# Shaping a minibinder to a bacterial transcriptional regulator

The surface we are looking at belongs to a transcriptional regulator from Alphaproteobacteria. It is formed mainly by helical stretches that lie far apart in the sequence. One, near the N-terminus, mixes small, hydrophobic and charged side chains, while the other is rich in leucine and includes a valine and a phenylalanine. A 76-residue minibinder covers this surface with its first and third helices.

The target sequence: MKIQIERMQDAADRACELLKAMANRHRLLILCQLVQGERSVGELAEFLGIRDSAVSQHLTLLRKDGLVSARRDGQTIWYSIASAEARALLSTLYDVFCEPAPRRGAAPKGKITPRSRRRLERDR

The starting binder: SEEEAKRAKRILAIFFMPLMRYAQGEIPLSLEELEEILEELKYYREKYKDKDEDIFDMASFLISIAEKLIEKKKAQ

Here is the predicted structure of the unmutated complex.
């Protein structure tokens, strides 16, 4: 089998960073939220039901790995996906793992707003 | 060893890319190729189960991806 492993050797460190970052439940959920738009720490903590400090620790790791970026707007720090490449990869993972319960008339793919998807996840 | 674990993490990351490109529709993978990848991933999960939690978690994540993709392909 030739999976083109040799051609990917130069990218292996980047792929390893991405894989390690995504192999954590809270970090994967954070990334799925950020694919949908910018979020603050407080918004992510509310969505996940965990402390702001825990979210901040995850975001620090994700920023160090280049998956998210931060911008300051006044006293609020807004986080977003750092690159189109990361966004495309995360959208694929979302379709594989994080697809919500479609039986609730969950939007097929369209513009699933954070409130709509958040409501579905919370009501479970 | 540390060098051995680092090499294992790179191998897992290298399997990650073709699974994702296949899921995106960018490359074809046969059922046999997917199952071969799954078997390699299971080998790494078991080998590092009580030795390196990062490798165990990475392999487990990839196994979940591969199993879902195989399930979808078999339903075709």
């Amino acid at each position: 089998m030739k999976i083109q492993i040799e051609r990917m050797q130069d990218a292996a460190d980047r792929a390893c960073e991405l894989l390690k970052a995504m192999a954590n439940r809270h970090r994967l959920l954070i990334l799925c939220q950020l694919v949908q738009g910018e979020r603050s720490v407080g918004e992510l903590a509310e969505f996940l039901g965990i402390r702001d400090s825990a979210v901040s620790q995850h975001l620090t790791l994700l920023r160090k790995d280049g998956l998210v970026s931060a911008r300051r707007d006044g006293q609020t720090i807004w986080y977003s996906i750092a690159s189109a490449e990361a966004r495309a990869l995360l959208s694929t993972l979302y379709d594989v793992f994080c697809e919500p319960a479609p039986r609730r008339g969950a939007a097929p793919k369209g513009k699933i707003t954070p409130r709509s998807r958040r409501r579905l996840e919370r009501d479970r | 060893s540390e060098e051995e674990a680092k090499r294992a993490k790179r191998i897992l990351a290298i399997f990650f890319m073709p699974l994702m490109r296949y899921a995106q529709g960018e490359i074809p993978l046969s059922l046999e190729e997917l199952e071969e990848i799954l078997e390699e991933l299971k080998y790494y999960r078991e080998k590092y189960k009580d030795k390196d939690e990062d490798i165990f978690d990475m392999a487990s994540f990839l196994i979940s991806i591969a199993e879902k993709l195989i399930e979808k392909k078999k339903a075709q």

Every structure and outcome here comes from computer prediction, with nothing measured at the bench. In each round, a script makes a few changes to the current lead, our best binder so far, and the variant is compared with that lead.

## The hydrophobic face and its rim

Round 1 makes M20->W in helix 1, I37->V in helix 2 and L62->D in helix 3, and predicted binding is sharply reduced. In the starting design, binder M20 lies against target L89, T92 and L93, I37 touches target M1, and L62 rests on target L19. The variant has no reliable placement on the target. A rigid indole may not fit where flexible methionine does, and aspartate is a poor partner for leucine, but we cannot separate these effects.

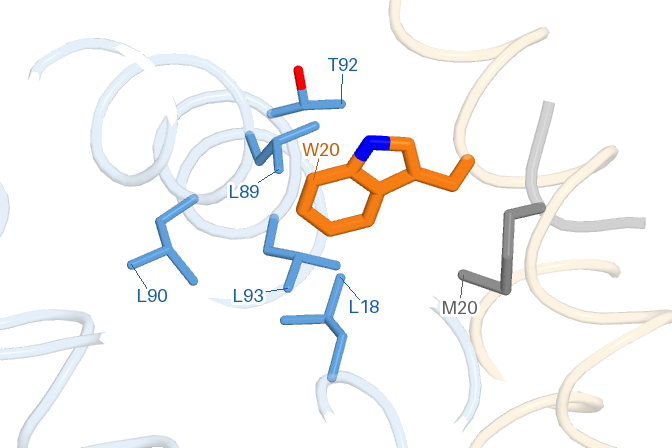
M20->W beside target L89, T92 and L93, with the old side chain gray, the new one orange and target residues blue. Throughout, dashed lines are the polar contacts of just the one model drawn; the text follows the consensus of the predictions, so the two can differ.

With L41->T in helix 2 and D54->E in helix 3, round 2 makes the modelled interaction stronger. Binder position 41 has no lasting target contact in either form. D54 only grazes target K20, whereas E54 lies against it. Glutamate's extra methylene plausibly provides the reach, although the two changes are not tested apart. Both pass into the current lead.

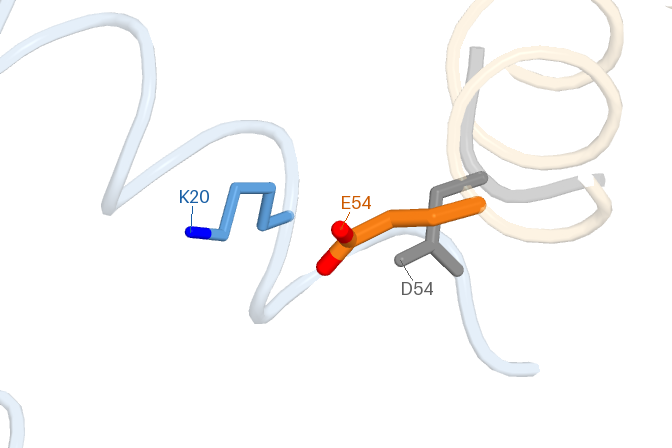
D54->E next to target K20.

Round 3 combines A23->M in helix 1 with F61->G and I65->A in helix 3, and the modelled interaction becomes far weaker. In the lead, binder F61 nestles among target L19, M22, A23, L28 and L93, while I65 covers target L93 and F97. The binder's own A23 just brushes target T92 and V96. No dependable pose emerges for the variant, probably because so much hydrophobic surface is gone, and glycine may also loosen the helix.

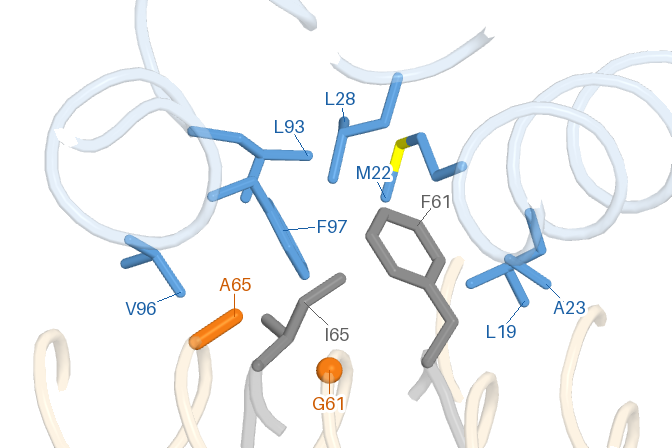
F61->G and I65->A among target L19, M22, A23, L28, L93 and F97.

Predicted binding also falls steeply in round 4, with K9->A and A13->E in helix 1 and L62->A in helix 3. Binder K9 has only a glancing contact with target C16, but A13 sits snugly on target A15 and C16. Glutamate would bring bulk and charge into that close fit, while alanine at 62 would leave target L19 less covered. Either might explain why the complex can no longer be modelled with confidence.

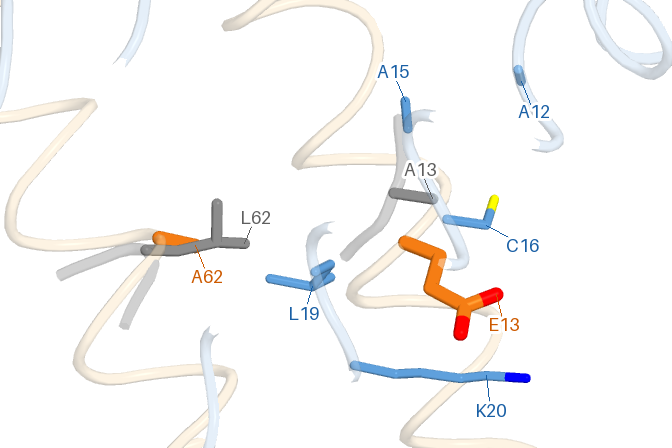
A13->E and L62->A near target A15, C16 and L19.

## Along helix 3 and across to helix 1

Round 5 places E54->D, L62->F and K68->R in helix 3, and predicted binding is greatly reduced. The lead uses these positions to touch target K20, L19 and V96 respectively, and the variant's pose is too uncertain to read. Aspartate at 54 is present in the starting design, which does dock, so suspicion falls more on the larger phenylalanine and arginine.

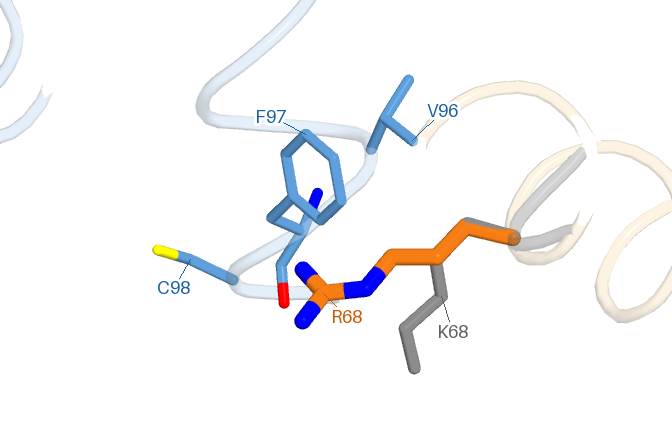
K68->R near target V96, F97 and C98, with the variant laid onto the earlier design's pose.

In round 6, K9->E in helix 1 and S64->P in helix 3 leave predicted binding essentially unchanged. Binder E9 forms a salt bridge with target K20, but P64 only skims target F97, which serine packs against. Elsewhere, binder F16 reaches target L18 and Q24 hydrogen-bonds to target T92. These added contacts bring no clear advantage, so we keep the current lead.

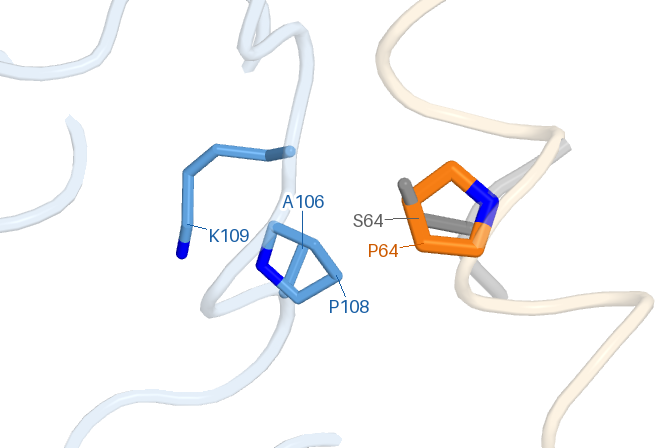
S64->P with target A106, P108 and K109, the old binder laid onto the new pose.

Round 7 tries M58->L, K68->A and K72->W, all in helix 3, and the modelled interaction is much weaker. Binder M58 normally spans target L19 and K20. Both lysines lean on target V96, and K72 also hydrogen-bonds to the backbone of target D95. A lysine offers a long hydrocarbon stem as well as a polar tip, a combination neither replacement reproduces. With no trustworthy pose, we cannot tell whether that or leucine's branching matters more.

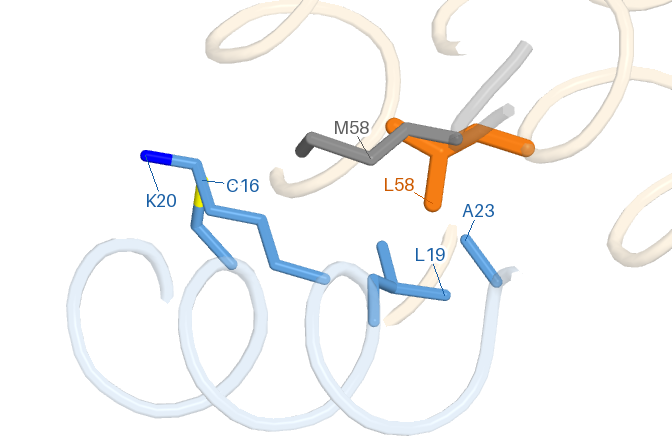
M58->L beside target C16, L19, K20 and A23.

A13->F and A23->L in helix 1, together with K72->D in helix 3, give round 8 a large drop in predicted binding. Again there is no convincing complex. Phenylalanine may be too big for the space against target A15 and C16, and leucine could crowd target T92 and V96. Aspartate at 72 would swap a hydrogen-bond donor for a negative charge near target D95.

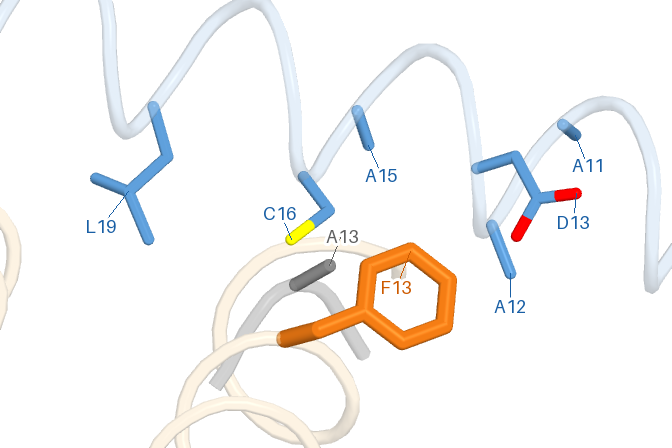
A13->F surrounded by target A12, A15, C16 and L19.

## Helix 1 and the binder's outer positions

Round 9 reverses two charges, E2->K in helix 1 and E35->R in helix 2, and the modelled interaction stays about level. Neither position holds a steady contact with the target before or after, which probably explains the tolerance. The hydrogen bond from binder Q24 to target T92 appears again, but the lead stays as it is.

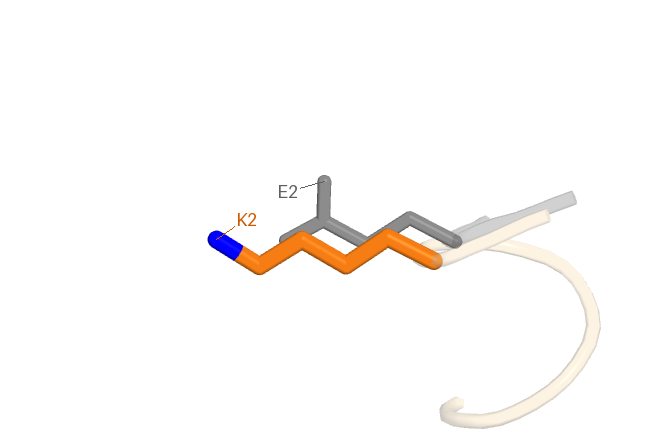
E2->K, with no target residue close enough to be drawn.

Round 10 brings E3->A and K9->E in helix 1 and S64->P in helix 3, and predicted binding is improved. Binder E9 lies along target K20 and forms a salt bridge with it, while P64 keeps the packing on target F97. The F16 contact with target L18 and the Q24 hydrogen bond return.

Compare this with round 6: the only difference is E3->A, at a position with no steady target contact. Alanine may stabilize the helix or subtly shift the fit, but the contacts do not explain its effect. All three changes enter the current lead.

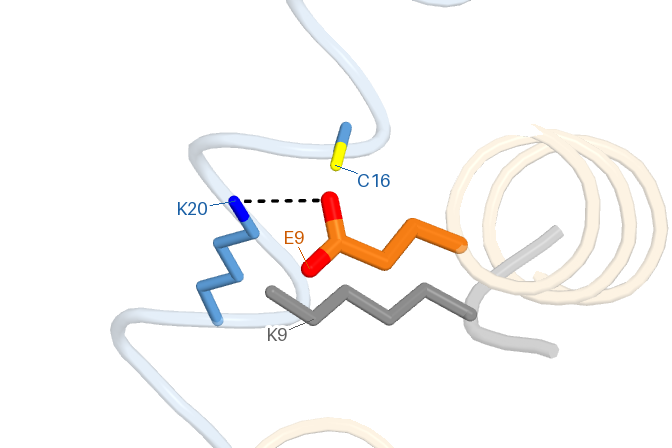
K9->E near target C16 and K20.

In round 11, R7->A and I14->F in helix 1 join K49->A in a loop, and the modelled interaction weakens drastically. Of these binder residues, only I14 steadily touches the target, at A12. The variant cannot be placed reliably. An aromatic ring crowding that alanine is a reasonable guess, though the other changes could contribute.

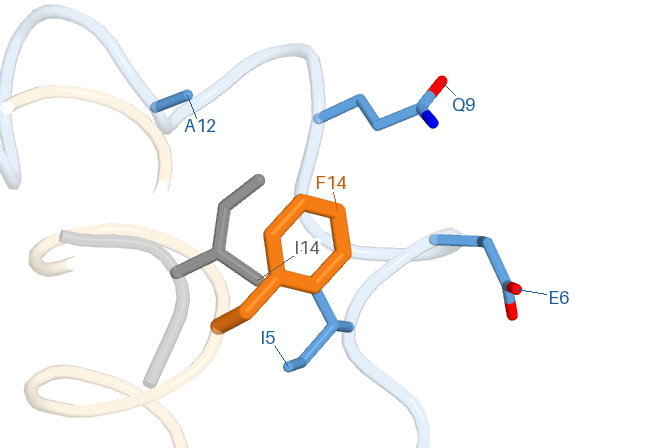
I14->F near target I5, E6, Q9 and A12, with the variant laid onto the earlier design's pose.

Round 12 pairs R7->A with the loop change P28->D, and predicted binding is reduced. Neither site has a lasting target contact in either design, yet binder E54 loses the salt bridge it makes with target K20 in the current lead. The effect seems indirect, perhaps through a loop made more flexible without its proline.

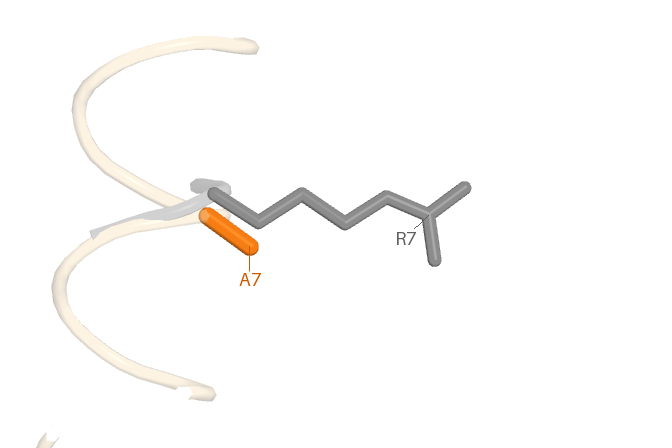
R7->A, with no target residue near enough to show.

The modelled interaction gets weaker in round 13, which makes F15->A and R21->S in helix 1 and I65->V in helix 3. Binder positions 15 and 21 make no steady target contact, and V65 still meets target L93 and F97. Around them, binder M17 gains target A11, but F16 loses target L18 and L89, and K68 loses target F97. The smaller side chains may alter how the helices support one another and seat themselves.

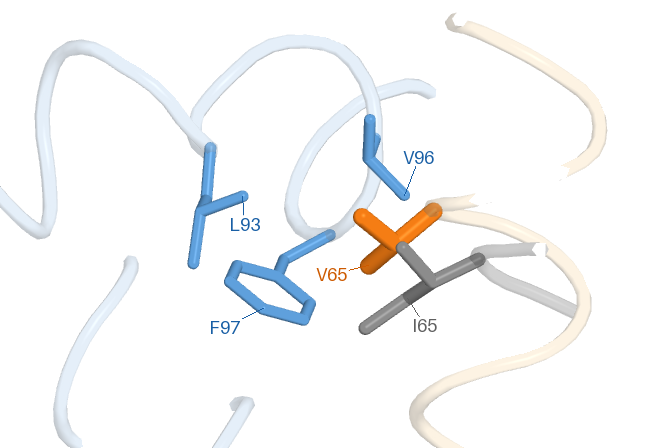
I65->V against target L93, V96 and F97.

## The edges and center of the site

Round 14 introduces L12->D in helix 1 and E54->K in helix 3, and predicted binding is heavily reduced. In the lead, binder L12 lightly touches target L19, and E54 both packs and pairs with target K20. The variant finds no credible pose. Lysine facing lysine should repel, and aspartate beside a hydrophobic patch could add to the cost.

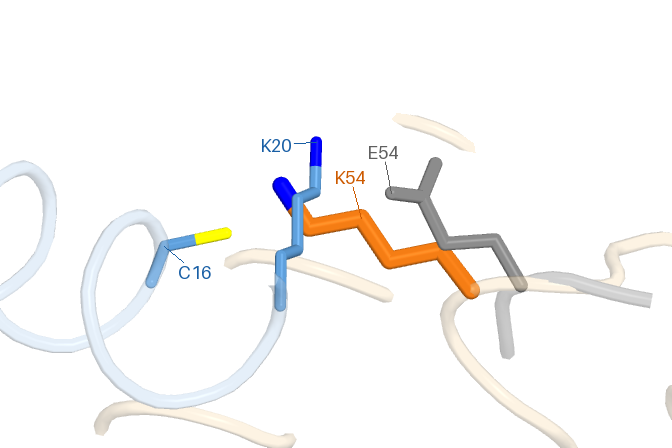
E54->K near target C16 and K20, with the variant laid onto the earlier design's pose.

For round 15, E46->N in helix 2 and K49->A in the nearby loop make no real difference to predicted binding. Neither position steadily engages the target before or after, although binder I14 picks up target M8. We keep the current lead. The result also suggests that K49->A is not the main cause of the drop in round 11.

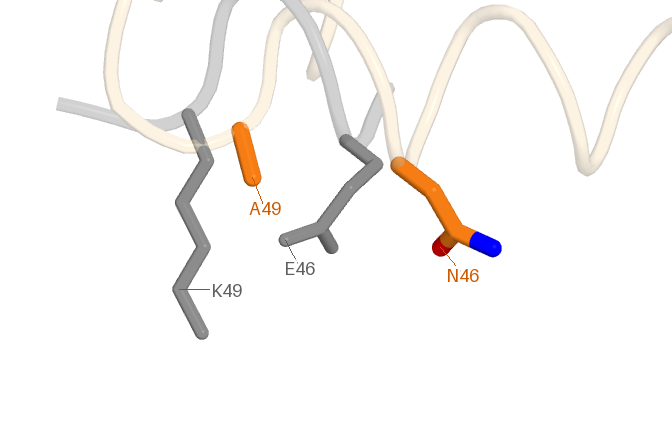
E46->N and K49->A, with no target residue within drawing distance.

Round 16 makes two conservative changes in helix 3, F61->Y and K72->R, and the modelled interaction is far weaker. Binder Y61 retains phenylalanine's neighbors and adds target F97. R72 forms a salt bridge with target D95, giving up lysine's packing and backbone hydrogen bond at target V96. Binder F16 also loses target L18, Q24 its hydrogen bond to target T92, and K68 its contact with target F97.

Tyrosine's hydroxyl may be costly in so hydrophobic a pocket, or arginine may shift the helix end. Either way, the new contacts do not make up for what is lost.

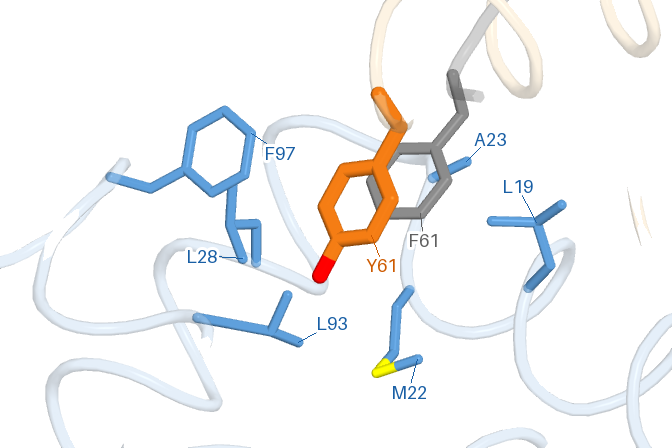
F61->Y among target L19, M22, A23, L28, L93 and F97.

## What this surface asks of a binder

The best design overall comes from round 10. It carries E3->A, K9->E, L41->T, D54->E and S64->P, with a confidently modelled interface and better predicted binding than the start.

Its sequence: SEAEAKRAERILAIFFMPLMRYAQGEIPLSLEELEEILEETKYYREKYKDKDEEIFDMASFLIPIAEKLIEKKKAQ

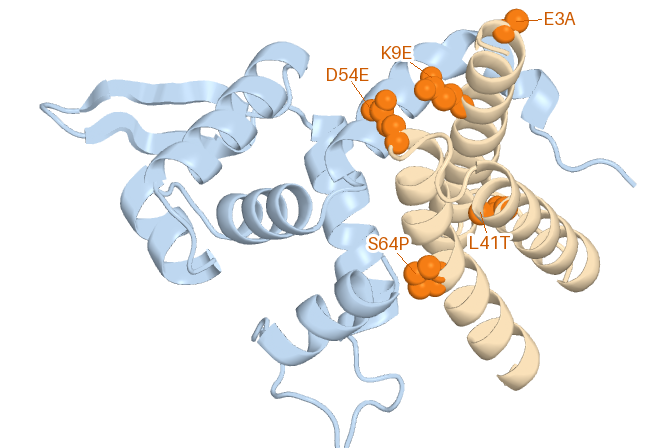
The whole final complex, with the target pale blue, the binder pale orange and side chains that differ from the start as orange spheres.

Because the changes come in groups, preferences at single positions remain inferences. The predictions favor a closely fitted hydrophobic center: binder F61 among target L19, M22, A23, L28 and L93, flanked by M58, L62 and I65. From helix 1, F16 covers target L18, L19 and L89, and M20 covers target L89, T92 and L93. Small A13 suits target A15 and C16, and aliphatic I14 suits target A12.

At the rim, the predictions favor glutamates at binder positions 9 and 54 around target K20, Q24 hydrogen-bonding to target T92, and lysines at 68 and 72 lying along target V96.

They disfavor stripping the central side chains, adding bulk or charge at the tight hydrophobic contacts, and pointing a positive charge at target K20. Even conservative swaps, and changes away from the interface, can come with weaker predicted binding.